The target is a bacterial DUF2267 domain-containing protein, with this sequence: MPMPMEYQHASEEFERFLADARDTAGLGTRNQTYTVVQSVLLTFRRRLDVHQAIRFAQVLPPVLRAIFIADWDTTVPPVPFTDRETLAREVQALRPHHNFATAASITDVATALRRHVDMAKFKAVLARLPEGAAAFWHVADPERT

The starting design was a 63-residue minibinder: SDDENWTEEDEELLEQLQEAIIDLLKPYMPVEKIKEGLVAIRQENSRKAYLKILKELYEIFKQ

Computed backbone of the complex, before any changes:
Amino acid sequence: MPMPMEYQHASEEFERFLADARDTAGLGTRNQTYTVVQSVLLTFRRRLDVHQAIRFAQVLPPVLRAIFIADWDTTVPPVPFTDRETLAREVQALRPHHNFATAASITDVATALRRHVDMAKFKAVLARLPEGAAAFWHVADPERT
Amino acid sequence: SDDENWTEEDEELLEQLQEAIIDLLKPYMPVEKIKEGLVAIRQENSRKAYLKILKELYEIFKQ
């Protein structure tokens, strides 16, 4: 069986996502963008058990799926979703020496990510996750719901 | 964004200028607010224009 097309184009798709996230989030470099995106994904992952995380990861593009799963200590119990301001501070606190995240970073990454996933599948998986999961990725946009 | 003739050297210089500007301003305002301001400028400008603005800001603030 030939390699699936999604893996054949994975790095190109990832570079398109990073450029989109860079410009959306007001970031200057690929490295800053990677760090902010990773920090948002890890903050969300921290709220999920292993089964929930695997279900969510399946709607992500391949490279983001790998980033979402990487270096995870699954023995640490999940924590609940909190208010937006607290979540934003958690994102900013991850990787403090390399992180250019702001109070708006979750919304900015969500805005970019929603352009790079199947939104029907994305919404469906979020509906099966803990309370707060859909709100985490929500973007208030009359043009982009 | 403007990817034309954008190099790894440009990325490195951009990061260095941001760090230098943060270092110059952090005695006077929170680092978080400096980063927010830089992000706001970047959102209004292409990467090339932003890099030029950073060079100008650095020269102004180092004095």
């Amino acid at each position: 069986m030939p390699m699936p097309m999604e893996y054949q184009h994975a790095s190109e798709e990832f570079e398109r996502f990073l450029a989109d996230a860079r410009d959306t989030a007001g970031l200057g470099t690929r490295n800053q963008t990677y760090t902010v995106v990773q920090s948002v994904l890890l903050t969300f992952r921290r709220r999920l058990d292993v089964h929930q995380a695997i279900r969510f990861a399946q709607v992500l593009p391949p490279v983001l799926r790998a980033i979402f799963i990487a270096d995870w200590d699954t023995t640490v119990p999940p924590v609940p979703f909190t208010d937006r301001e607290t979540l934003a501070r958690e994102v900013q606190a991850l990787r403090p020496h390399h992180n250019f995240a702001t109070a708006a970073s979750i919304t900015d990454v969500a805005t970019a990510l929603r352009r790079h996933v199947d939104m029907a599948k994305f919404k469906a998986v979020l509906a099966r996750l803990p309370e707060g999961a859909a709100a985490f990725w929500h973007v208030a946009d009359p043009e982009r719901t | 964004s403007d990817d034309e003739n954008w190099t790894e050297e440009d990325e490195e210089l951009l990061e260095q200028l941001q760090e230098a500007i943060i270092d110059l301003l952090k005695p006077y305002m929170p680092v978080e607010k400096i980063k927010e301001g830089l992000v706001a400028i970047r959102q209004e400008n292409s990467r090339k224009a932003y890099l030029k603005i950073l060079k100008e800001l650095y020269e102004i603030f180092k004095q």

The site spanned two stretches of the target. One ran from helical Arg22 and Asp23, through a loop from Gly26 to Thr29, into the helix beginning at Arg30. The other included loop residues Asn99, Phe100 and Thr102 and the helix that follows them. The binder met this surface mainly with its first two helices. All structures and outcomes described here were predicted by a model rather than measured, and real binding may differ.

The first round tried p.Glu11Leu in binder helix 1, where the glutamate lay against target Thr29 and hydrogen-bonded to the backbone of Arg30. The variant scored below the starting design, which remained the parent sequence. It could not be placed reliably on the target, plausibly because a leucine side chain cannot accept that hydrogen bond.

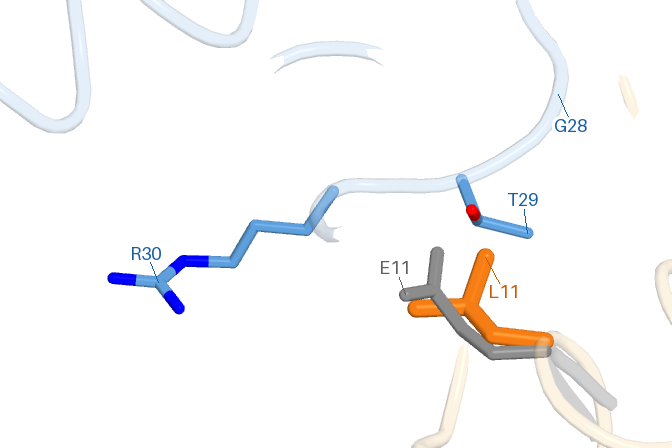
The p.Glu11Leu variant is laid onto the parent's pose, with the old side chain gray, the new one orange, and target Gly28, Thr29 and Arg30 blue. In every panel, a dashed line is a polar contact in that particular model; the description keeps to bonds found in a majority of the models.

In helix 2, p.Gln43Lys replaced a glutamine that touched target Ala25 and Gly26 and hydrogen-bonded to the Thr24 backbone. Computed binding went up sharply, and this variant became the parent sequence. Lys43 still touched Ala25 and Gly26 but traded the hydrogen bond for a salt bridge to target Asp108. The new charge pair probably explained the gain, which came even though binder Glu15 stopped packing against target Thr29.

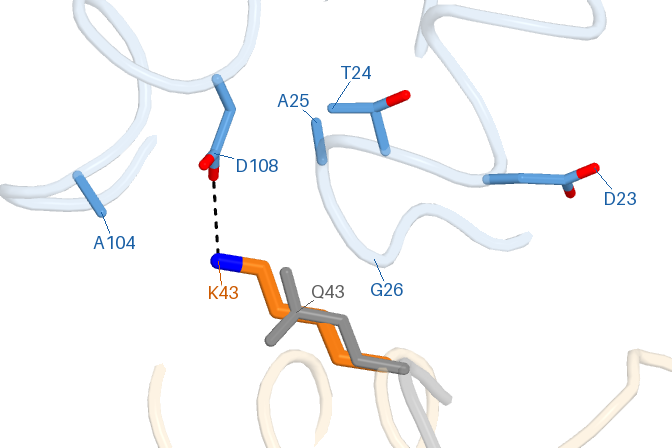
The swap p.Gln43Lys is shown with target Asp23, Thr24, Ala25, Gly26, Ala104 and Asp108.

Binder Lys35 rested on target Phe100 and donated a hydrogen bond to the Asn99 backbone. With p.Lys35Leu, the modelled interaction got weaker. Leucine kept the ring contact but had no amine to offer the backbone, the likely cost of the swap. Elsewhere, binder Glu19 gained a hydrogen bond to target His98, and binder Glu32 lost one to target Gln92.

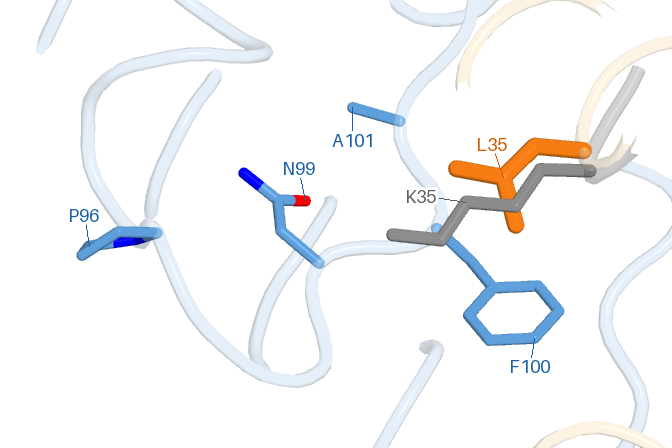
Target Pro96, Asn99, Phe100 and Ala101 are drawn around p.Lys35Leu.

Next door, p.Glu36Pro changed a helix 2 residue that leaned on target Thr102. This variant scored far below the parent sequence. Proline still touched Thr102, and the only contact lost was between binder Glu32 and target Gln92. Because proline lacks a backbone amide hydrogen and restricts the chain's geometry, strain in the helix was a likelier cause.

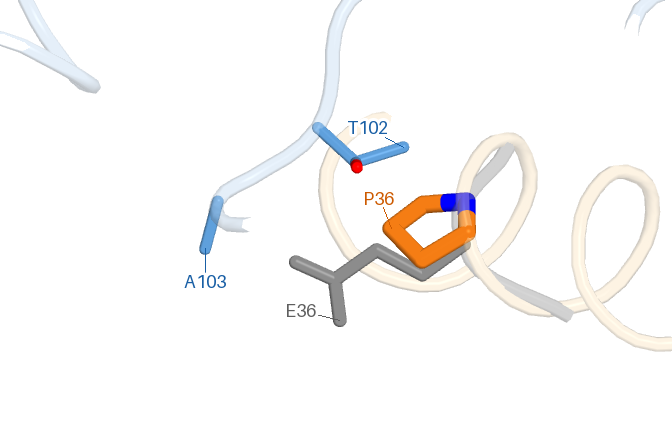
The swap p.Glu36Pro appears beside target Thr102 and Ala103.

The fifth round applied p.Glu11Leu to the parent sequence carrying Lys43, in which Glu11 still contacted target Thr29 and the Arg30 backbone. Computed binding went down steeply, and again no dependable pose emerged. The salt bridge on helix 2 apparently could not make up for losing this polar anchor on helix 1.

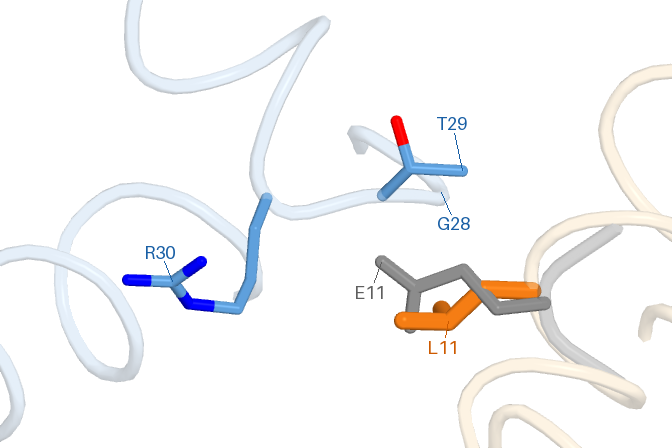
The p.Glu11Leu variant is overlaid on the parent's pose near target Gly28, Thr29 and Arg30.

In the binder's N-terminal loop, p.Asp3Glu lengthened a side chain that formed a salt bridge with target Arg22. The modelled interaction was essentially unchanged, and Asp3 stayed. Glu3 found no lasting partner, and the hydrogen bond from binder Glu32 to target Gln92 also disappeared, suggesting that neither contact contributed much.

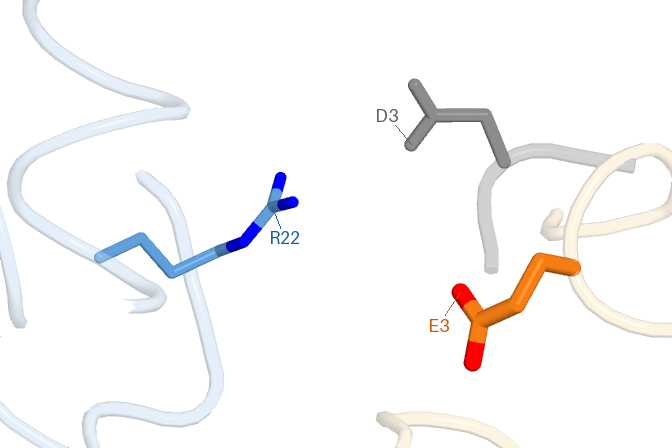
Target Arg22 is shown with p.Asp3Glu.

The swap p.Arg42Met altered a helix 2 residue that formed a salt bridge with target Asp23, lay across Gly26 and Leu27, and hydrogen-bonded to the Leu27 backbone. It also sat near the like charge of target Arg22. The modelled interaction got much weaker, and the binder could not be positioned with confidence. Methionine can replace neither the salt bridge nor the hydrogen-bond donor, and those losses probably outweighed any relief from repulsion.

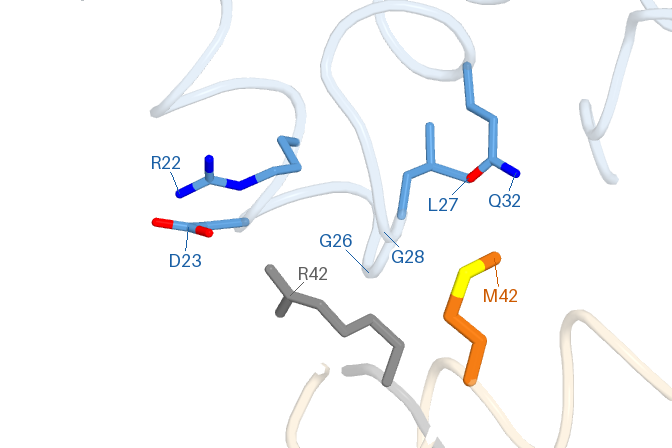
The swap p.Arg42Met is drawn with target Arg22, Asp23, Gly26, Leu27, Gly28 and Gln32.

Round eight, p.Glu32Ser, shortened the helix 2 glutamate that hydrogen-bonded to target Gln92. It scored about level with the parent sequence and was not carried forward. Serine made no persistent contact with the target, so that bond seemed dispensable and was unlikely to explain the earlier losses at binder positions 35 and 36.

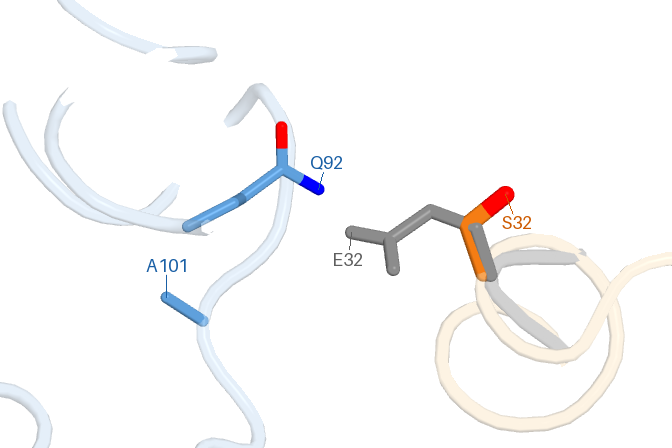
Target Gln92 and Ala101 accompany p.Glu32Ser.

Binder Leu38, also in helix 2, sat against the ring of target Phe100. Under p.Leu38Glu, computed binding went down by a wide margin. The prediction gave no trustworthy arrangement of the two chains. A carboxylate pressed against a phenyl ring would shed water without gaining a polar partner, which probably made this spot unsuitable for an acid.

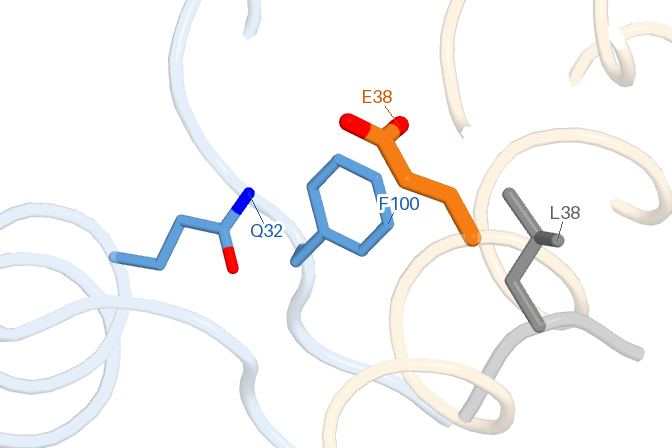
The p.Leu38Glu variant is laid onto the parent's pose beside target Gln32 and Phe100.

The swap p.Val39Ile added one carbon to a helix 2 side chain lying between target Gly26 and Thr102. The result scored below the parent sequence. Isoleucine kept Gly26 and reached target Leu27 and Phe100, but both it and binder Glu36 lost touch with Thr102. The added bulk may have shifted the helix from its seat, so touching more residues did not mean fitting better.

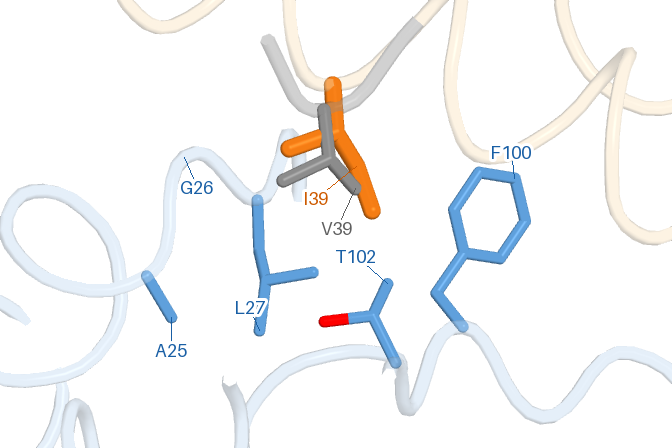
The swap p.Val39Ile is shown among target Ala25, Gly26, Leu27, Phe100 and Thr102.

With p.Lys43Asn, a short amide replaced the binder lysine that ran along target Ala25 and Gly26 to pair with Asp108. The modelled interaction became far weaker, leaving the pose uncertain. Asparagine has no charge to offer Asp108 and was probably also too short to reproduce the lysine's packing.

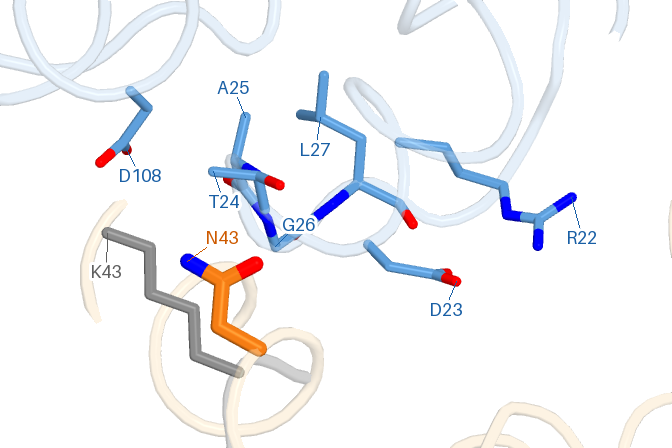
The p.Lys43Asn variant is overlaid on the parent's pose with target Arg22 through Leu27 and Asp108.

Back in helix 1, p.Leu14Val trimmed a residue that touched target Gly28. Computed binding went up, and Val14 joined Lys43 in the parent sequence. Valine contacted both Gly28 and Thr29 of the target. Binder Glu15 now packed against and hydrogen-bonded to Thr29, while binder Gln18 gained a hydrogen bond to target Gln32. The smaller side chain may have let the helix settle closer to the loop, bringing its neighbours within reach.

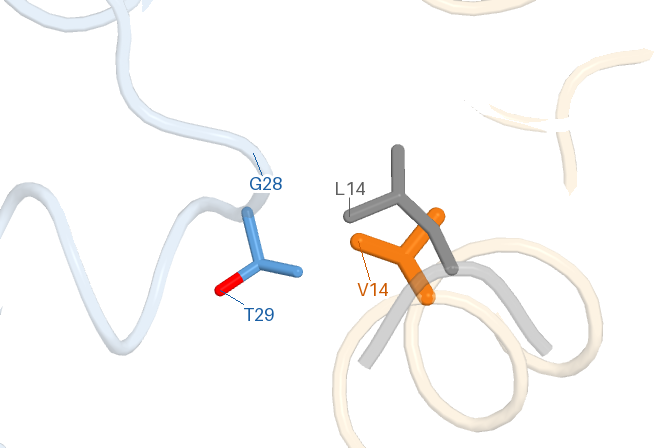
Target Gly28 and Thr29 are drawn beside p.Leu14Val.

In helix 3, binder Arg47 lay against target Arg22 despite their shared positive charge. The swap p.Arg47Gln scored far below the parent sequence. Glutamine still touched Arg22 and even added a hydrogen bond to it, so the contacts did not explain the loss. Arginines can stack their flat guanidinium groups, but whether that mattered here was unclear.

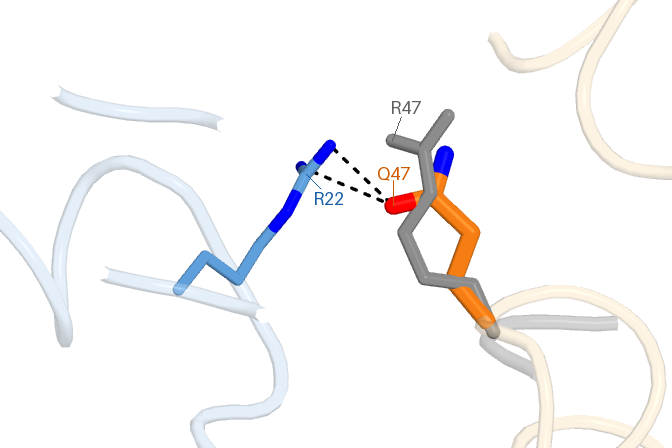
The swap p.Arg47Gln appears with target Arg22.

Round fourteen, p.Lys26Glu, reversed the charge of a helix 1 residue that had no regular partner on the target. The modelled interaction got stronger, and Glu26 entered the parent sequence. The glutamate had no partner either, so no direct contact accounted for the gain. Longer-range electrostatics or an effect on the binder's own helix may have contributed.

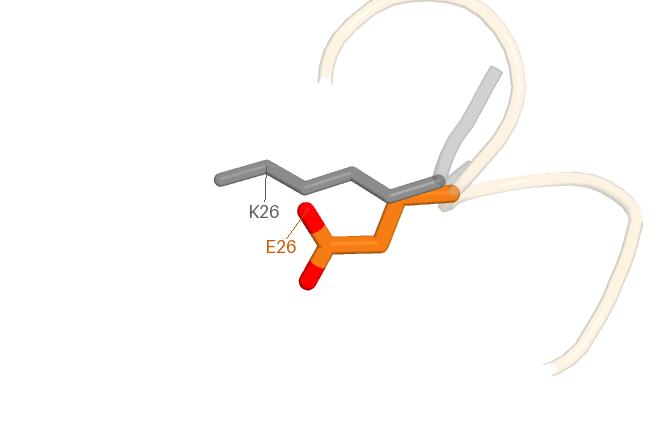
The swap p.Lys26Glu is shown with no target residue near enough to draw.

The swap p.Glu11Asp shortened the binder acid that met target Thr29 and the Arg30 backbone. It scored above the parent sequence and was carried forward. Aspartate preserved both the packing and the hydrogen bond. Target Arg30 begins a helix, where exposed backbone amides tend to suit a carboxylate, and the shorter acid may have bonded there with less flexibility to give up. That reading also fitted both losses with leucine.

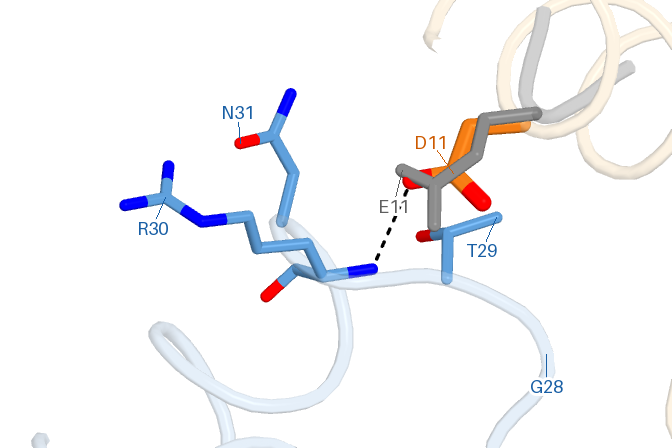
Target Gly28, Thr29, Arg30 and Asn31 surround p.Glu11Asp.

Next, p.Lys43Gln restored the starting residue in place of the lysine that touched target Ala25 and Gly26 and paired with Asp108. Computed binding went down, so Lys43 stayed. Glutamine kept the packing and recovered its hydrogen bond to the target's Thr24 backbone, but gave up the salt bridge. Together with the asparagine result, this suggested that the position benefited from both length and positive charge.

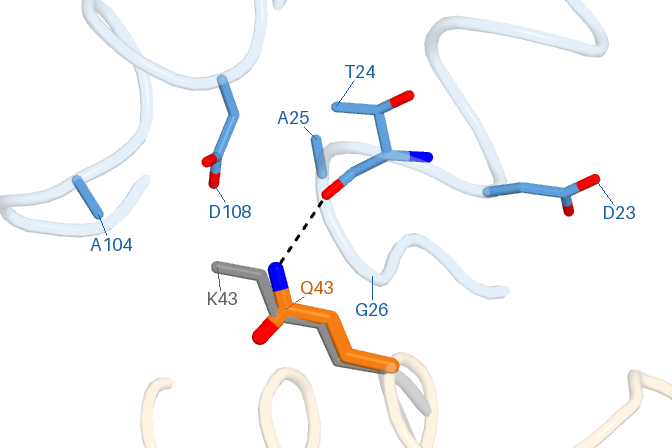
The swap p.Lys43Gln is drawn with target Asp23, Thr24, Ala25, Gly26, Ala104 and Asp108.

Binder Glu19, in helix 1, made no consistent contact with the target. After p.Glu19Asn, computed binding held about steady, and the parent sequence was retained. Asparagine likewise engaged nothing. Binder Glu15 lost its packing and hydrogen bond with target Thr29 at no evident cost, hinting that those contacts were not the main source of the earlier gain from Val14.

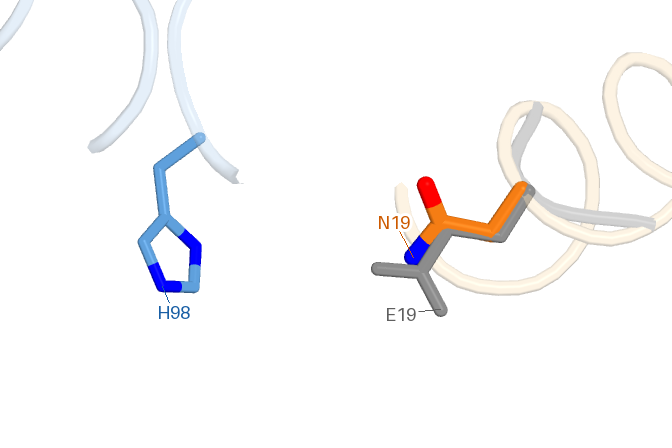
Target His98 is shown with p.Glu19Asn.

The swap p.Asp3Phe put an aromatic ring in the binder's N-terminal loop, where the aspartate paired with target Arg22 but also lay near the like-charged Asp23. The variant scored roughly the same as the parent sequence and was not kept. Phenylalanine formed no stable contact with the target. As with glutamate at this position, the salt bridge appeared to matter little.

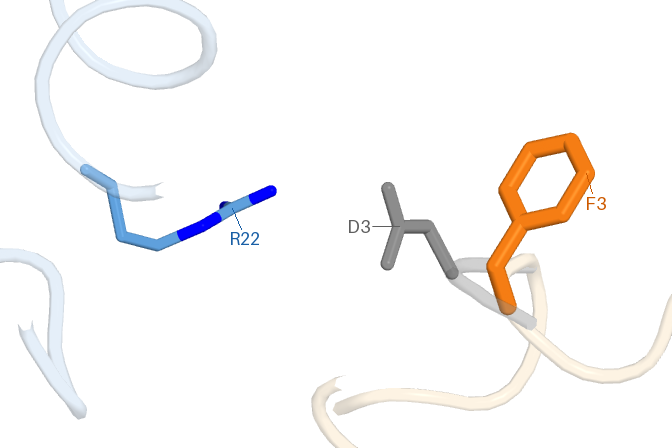
The swap p.Asp3Phe is drawn alongside target Arg22.

In helix 2, p.Val39Phe replaced the valine that contacted target Gly26 and Thr102. The modelled interaction got much weaker. The ring touched both of those residues as well as target Leu27 and Phe100, but other contacts gave way: binder Lys35 lost its bond to the target's Asn99 backbone, binder Glu36 left target Thr102, and binder Asp3 parted from target Arg22. As with isoleucine, the extra volume probably displaced the helix, and the larger residue cost more.

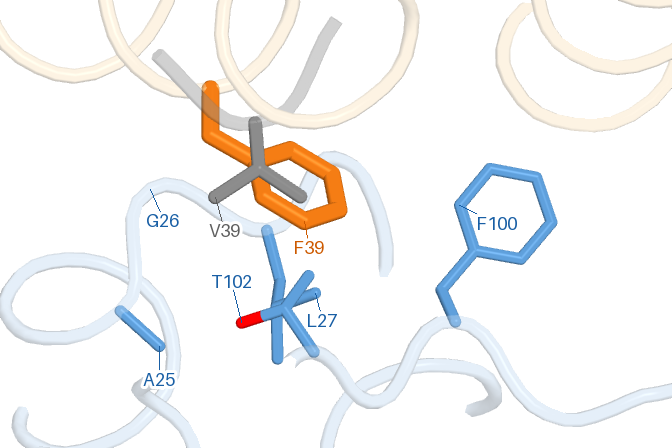
Target Ala25, Gly26, Leu27, Phe100 and Thr102 are drawn around p.Val39Phe.

The best design in the series carried p.Glu11Asp/p.Leu14Val/p.Lys26Glu/p.Gln43Lys. It scored far above the starting design, and its interface was predicted with confidence. Its sequence was: SDDENWTEEDDELVEQLQEAIIDLLEPYMPVEKIKEGLVAIRKENSRKAYLKILKELYEIFKQ

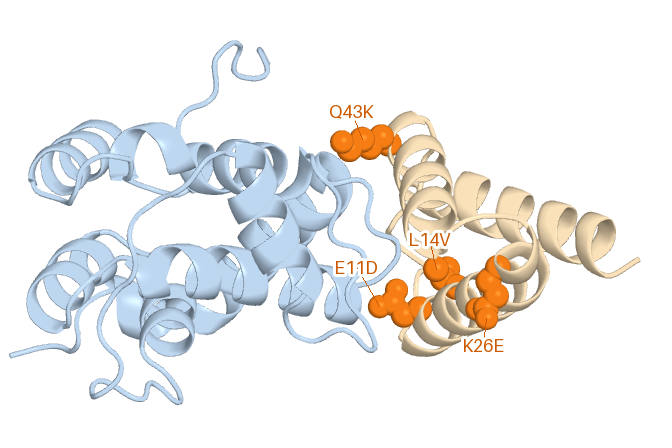
The whole final complex is shown with the target pale blue, the binder pale orange, and side chains that differ from the start as orange spheres.

Against this target, the predictions favored a binder whose second helix presented long, positively charged side chains: Arg42 for target Asp23 and the Leu27 backbone, Lys43 for target Asp108, and Lys35 for the target's Asn99 backbone. On helix 1 they favored an acid at position 11, aspartate over glutamate, facing the backbone of target Arg30. They also preferred Arg47 to glutamine and Glu26 to lysine in the binder, although the contacts explained neither preference.

The favored nonpolar contacts depended on fit. Valine did best of the residues tried at binder positions 14 and 39, opposite target Gly28 and Gly26 respectively. Binder Leu38 suited target Phe100, a ring also covered by binder Lys35 and the untested Gln18 and Ile22. Binder positions 3, 19 and 32 tolerated the swaps tried there. The changes to avoid, according to the predictions, were extra bulk at position 39, an acid at 38, proline within helix 2 at 36, leucine in place of the acid at 11, and neutral replacements for the basic residues at 35, 42, 43 and 47.